A nanobody against an HNH endonuclease

A tryptophan set between two nearby cysteines marks one loop of the target, an HNH endonuclease, and a nanobody is modelled against that loop and the neighbouring C-terminal tail. Every structure and every shift in binding described here is computed rather than measured.

Target sequence: MPIDLKLYHPKWSLISRLVRYRRAGNKCEWCGAPNGQVVARGTGRDAGTYMLSGGQVFDATNGKALGRRDNYVARAHVKIILTVAHLDQDPGHNRFHNLAALCQRCHLNYDRWDNYRRRFHKGQFSLAL

Starting nanobody: QVQLVESGGGLVRPGGSLRLSCAASGSTSGINVMGWYRQAPGKQRELVARISGVGSIVYADSVKGRFTISRDNAKNAVYLQMNSLKPEDTAVYYCNALDLGPGFSPYWGQGTQVTVSS

Numbering is sequential along each chain and follows no antibody scheme. The tryptophan, target Trp30, is surrounded by binder Asn32 and Val33 of CDR1, Ser52 and Val54 of CDR2, and Leu100 of CDR3. Binder Tyr37, Arg50 and Leu98 meet the tail, while Phe104 and Pro106 lie against the helix bearing target Trp113. All changes are in the binder, and each mutant is built on and compared with the running best, initially this design.

G30R/R50N is computed to be strongly unfavorable, and the mutant has no reliable pose. Binder Gly30 only grazes target Thr61, but Arg50 hydrogen-bonds to the backbone of target His97, Leu99 and Leu129. Asparagine is probably too short to do the same, although the two changes cannot be separated.

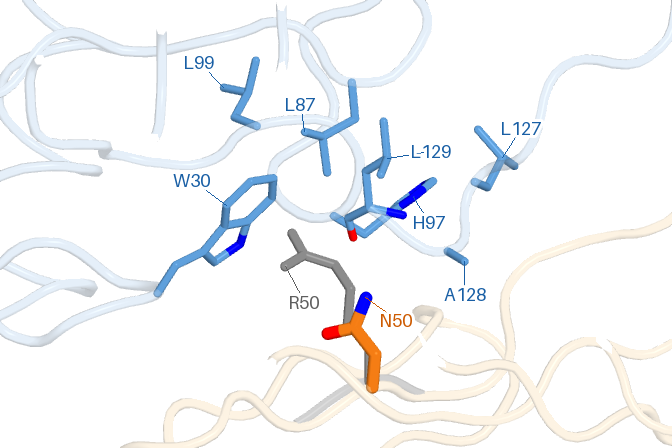
R50N laid onto the earlier pose near target His97, Leu99 and Leu129, with the old side chain gray, the new one orange and target residues blue. Dashes in these pictures mark polar contacts in a single prediction; the text follows the consensus of the predictions, so the two can differ.

R50W/G53R/V54L is predicted to be very harmful. It removes the arginine again, puts a long side chain beside target Asn62, and enlarges the valine resting on target Trp30, Cys31 and Gly63. No trustworthy complex emerges, so lost hydrogen bonds and crowding are only possible explanations.

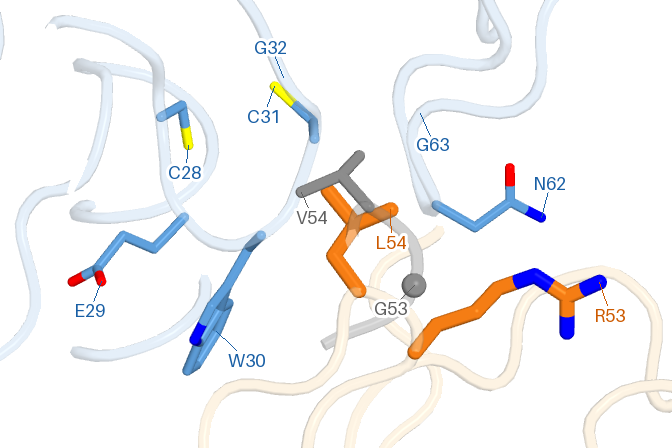
V54L and G53R beside target Trp30, Cys31, Asn62 and Gly63.

For G53H/S56R/N96M the prediction is strongly unfavorable, with the nanobody's placement uncertain. In the running best, binder Ser56 hydrogen-bonds to target Glu29, while Gly53 and Asn96 make little or no contact. An arginine might be expected to pair with that glutamate, but no benefit shows in this combination.

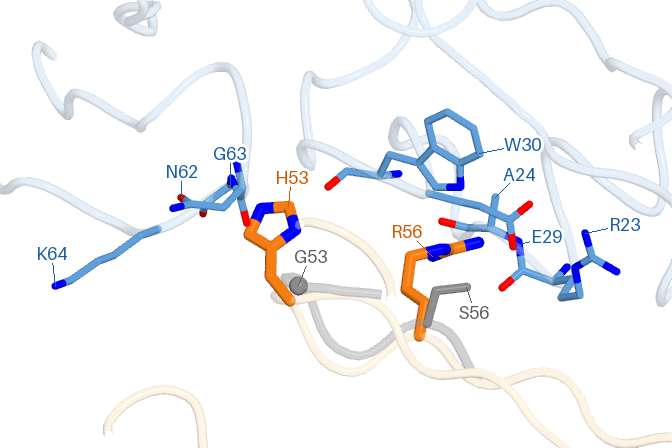
S56R and G53H laid onto the earlier pose near target Arg23, Glu29 and Asn62.

F104Y/P106E is computed to be favorable and becomes the running best. The tyrosine keeps the phenylalanine's contacts with target Asn109 and Trp113, the glutamate touches Trp113 as the proline does, and binder Leu98 now reaches that ring too. Added polar groups may suit this partly polar helix, but neither change can be credited alone.

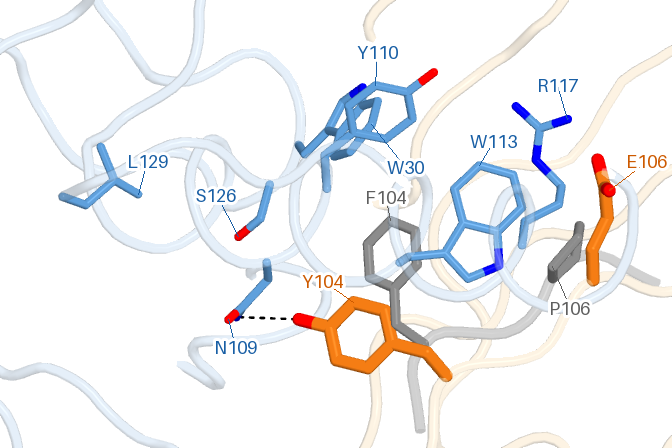
F104Y and P106E with target Asn109, Trp113 and Arg117.

I31T/S52T/Y104T is predicted to be harmful. Binder Thr31 stays marginal, and Thr52 preserves the serine's bond to the backbone of target Glu29. Binder Thr104, however, keeps target Trp113 but loses Asn109, and binder Asn32 drops its bond to the target Trp30 backbone. A small side chain at 104 plausibly covers the helix less well than a ring.

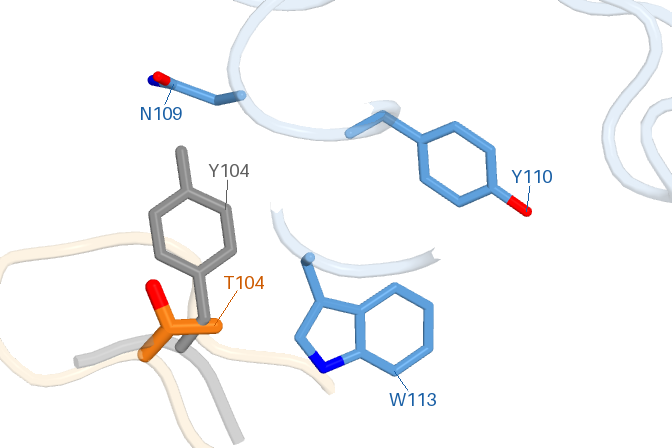
Y104T against target Asn109, Tyr110 and Trp113.

R50L on its own is computed to be highly unfavorable, leaving no dependable model of the complex. Leucine removes a positive charge near target Arg23, but its side chain cannot bond to the backbone of target His97 and Leu99. The arginine's long reach and hydrogen-bond donors apparently outweigh any repulsion.

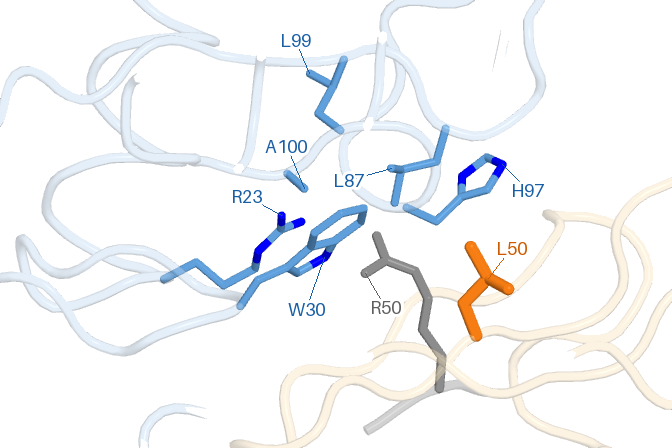
R50L among target Arg23, His97 and Leu99.

R50Y/L100Y is very harmful by prediction, and its pose is unresolved. Tyrosine offers a hydroxyl in place of the guanidinium at binder position 50, and a broad ring in place of the leucine against target Trp30. Given the preceding mutant, losing the arginine may be explanation enough.

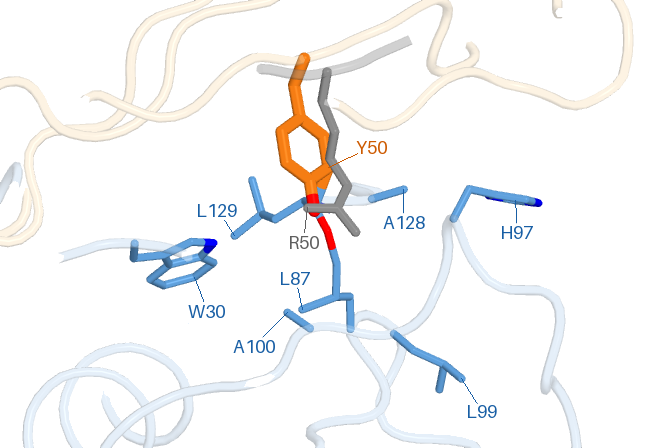
R50Y near target Trp30, His97 and Leu99.

V54T/S56G/Y59N is computed to be strongly unfavorable, with no convincing bound arrangement. The changes put a hydroxyl into the nonpolar contact with target Trp30 and Cys31, delete the side chain bonded to target Glu29, and replace a tyrosine that merely brushes target His97. Any of them could contribute.

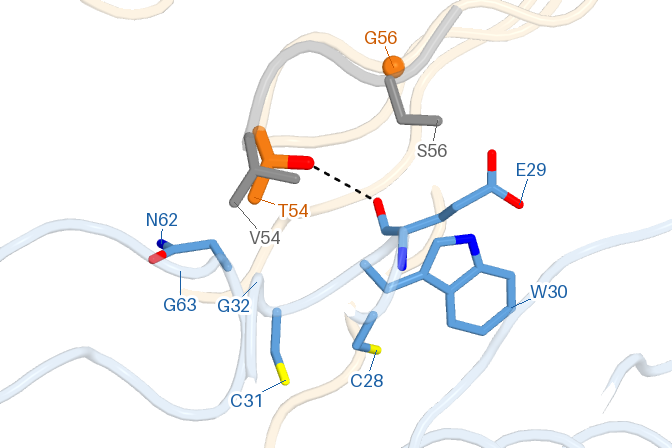
V54T and S56G beside target Glu29, Trp30 and Cys31.

V33I is predicted to be very helpful and is carried forward. With one more carbon, isoleucine keeps the valine's contact with target Trp30 and also reaches Leu127 in the tail. Binder Tyr37 gains packing and hydrogen bonds with target Ser126, although binder Arg50 lets go of target Leu99, and binder Leu98 and Glu106 leave target Trp113. Bridging loop and tail seems to be worth these losses.

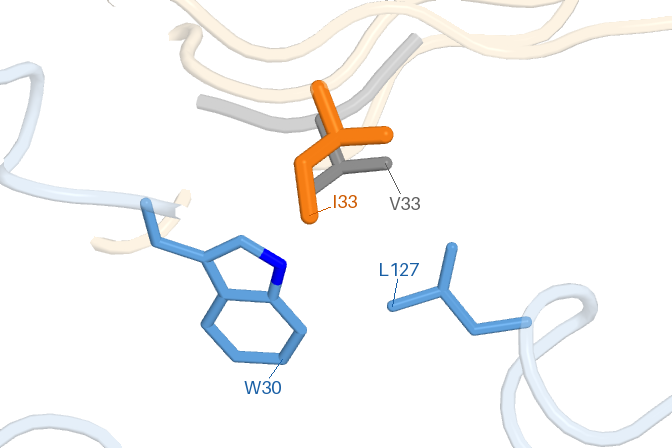
V33I with target Trp30 and Leu127.

L100M comes out as strongly unfavorable in the computation. Where leucine touches only target Trp30, methionine extends to Tyr110 and Trp113 as well. Meanwhile binder Ile33 loses target Leu127, and binder Tyr37 loses a bond to target Ser126, suggesting that the extra reach comes at the tail's expense.

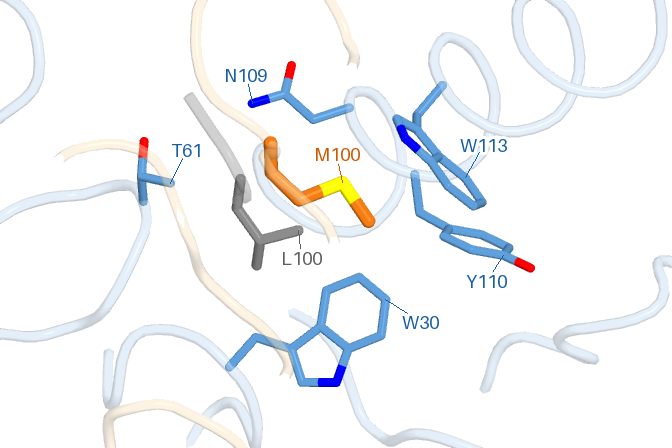
L100M among target Trp30, Tyr110 and Trp113.

Y59K is predicted to be harmful. The tyrosine scarcely meets target His97, and the lysine finds no lasting partner. Salt bridges from binder Asp61 to target Arg95 and from binder Glu106 to target Arg117 disappear. The effect may be indirect, since the position's own contacts do not explain it.

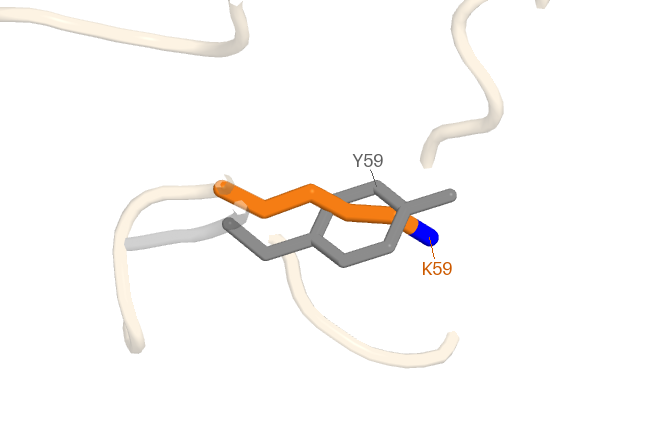
Y59K, with no target residue close enough to be drawn.

V54W is computed to be highly unfavorable. The indole spreads to target Lys27 and Gly32 and bonds to the backbone of Cys28 and Glu29, but gives up the valine's contact with Trp30. Binder Ile33 also parts from target Leu127, and binder Ser29 loses its bond to target Asn62. A bulky residue appears to gain local contacts while disturbing the wider fit.

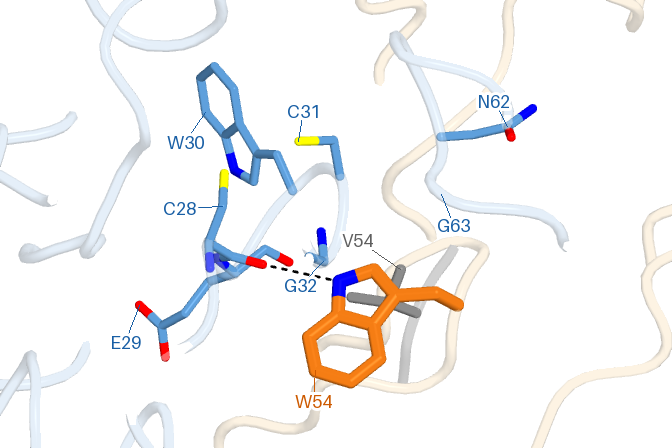
V54W against target Cys28, Glu29, Trp30 and Gly32.

S56I/L100M/P102R is predicted to be helpful, and all three changes enter the running best. Binder Ile56 trades the serine's hydrogen bond for packing against target Arg23 as well as Glu29, presumably along their hydrocarbon stems. Binder Met100 touches only target Trp30 this time, and binder Arg102 has no persistent contact. Because L100M alone is unfavorable, the gain probably depends on one or both of its companions.

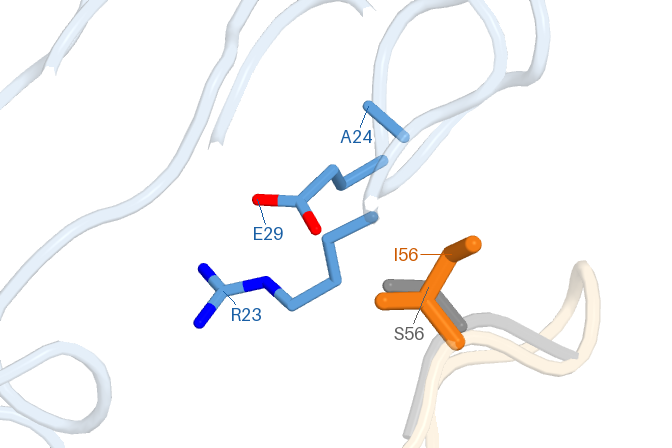
S56I beside target Arg23, Ala24 and Glu29.

For N32H the computed effect is very harmful. The asparagine hydrogen-bonds to the backbone of target Trp30 and Thr61, linking two target loops. Histidine lies against those residues and Asn62 without making the bonds, perhaps because its ring cannot match the amide's geometry.

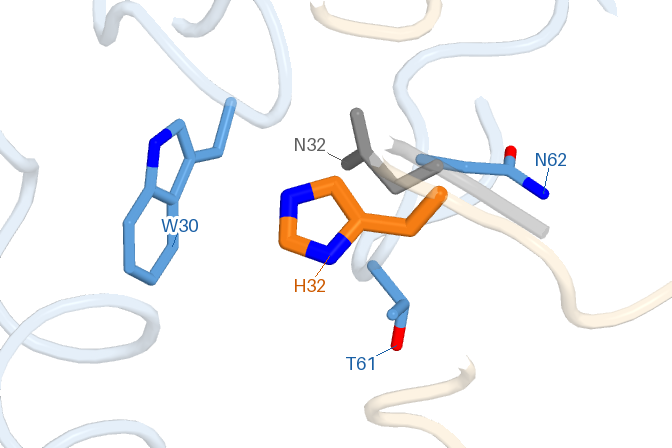
N32H with target Trp30, Thr61 and Asn62.

I33V/V58F/N96T is predicted to be strongly unfavorable, and the mutant cannot be placed with confidence. It undoes the extension toward target Leu127, puts a large ring where valine meets target Arg23 and His97, and replaces an asparagine that by now bonds to target Ser126. The reversal at 33 probably accounts for some of the loss.

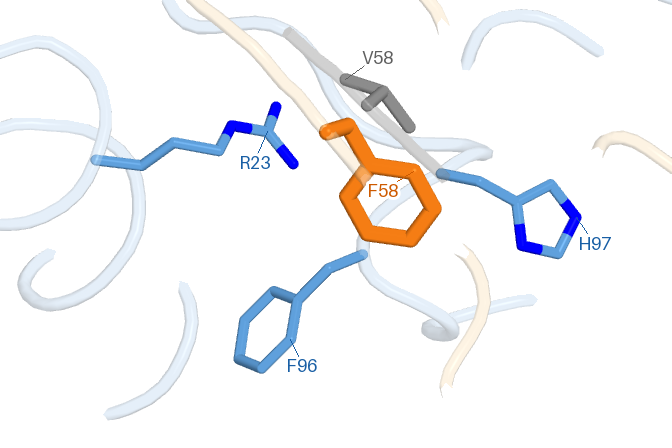
V58F near target Arg23, Phe96 and His97.

N32L is computed to be unfavorable. Leucine is close to asparagine in shape and still rests on target Trp30 and Asn62, but the bonds to the target backbone are gone, and binder Ile33 loses target Leu127. Together with the histidine result, this suggests that packing alone cannot replace the amide.

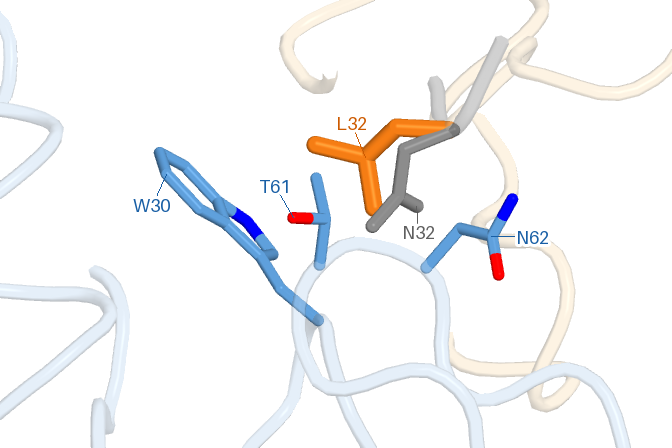
N32L with target Trp30, Thr61 and Asn62.

The best design overall carries V33I/S56I/L100M/P102R/F104Y/P106E. It is predicted to be far more favorable than the start, and its interface is modelled with confidence.

Final sequence: QVQLVESGGGLVRPGGSLRLSCAASGSTSGINIMGWYRQAPGKQRELVARISGVGIIVYADSVKGRFTISRDNAKNAVYLQMNSLKPEDTAVYYCNALDMGRGYSEYWGQGTQVTVSS

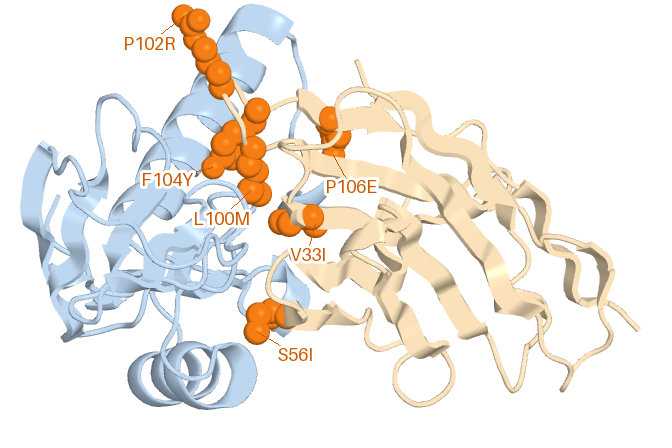
The final complex, with the target pale blue, the binder pale orange and the side chains that differ from the start as orange spheres.

Against this target, the predictions favor a binder that surrounds Trp30 while holding the tail at Ser126 and Leu127. On the binder, that means an isoleucine at 33 to span loop and tail, a compact valine at 54, and side chains that bond to the target backbone: Asn32, Tyr37 and, despite the like charge nearby, Arg50. On the weaker evidence of combined changes, they also favor an aromatic ring at 104 along the helix, a glutamate at 106 facing target Arg117, and an isoleucine at 56.

The changes to avoid are replacing binder Arg50 or Asn32, adding bulk at 54, and putting lysine at 59. Methionine at 100 is accepted only alongside the changes at 56 and 102. Where a side chain gains contacts while the binder's hold on the tail loosens, predicted binding suffers.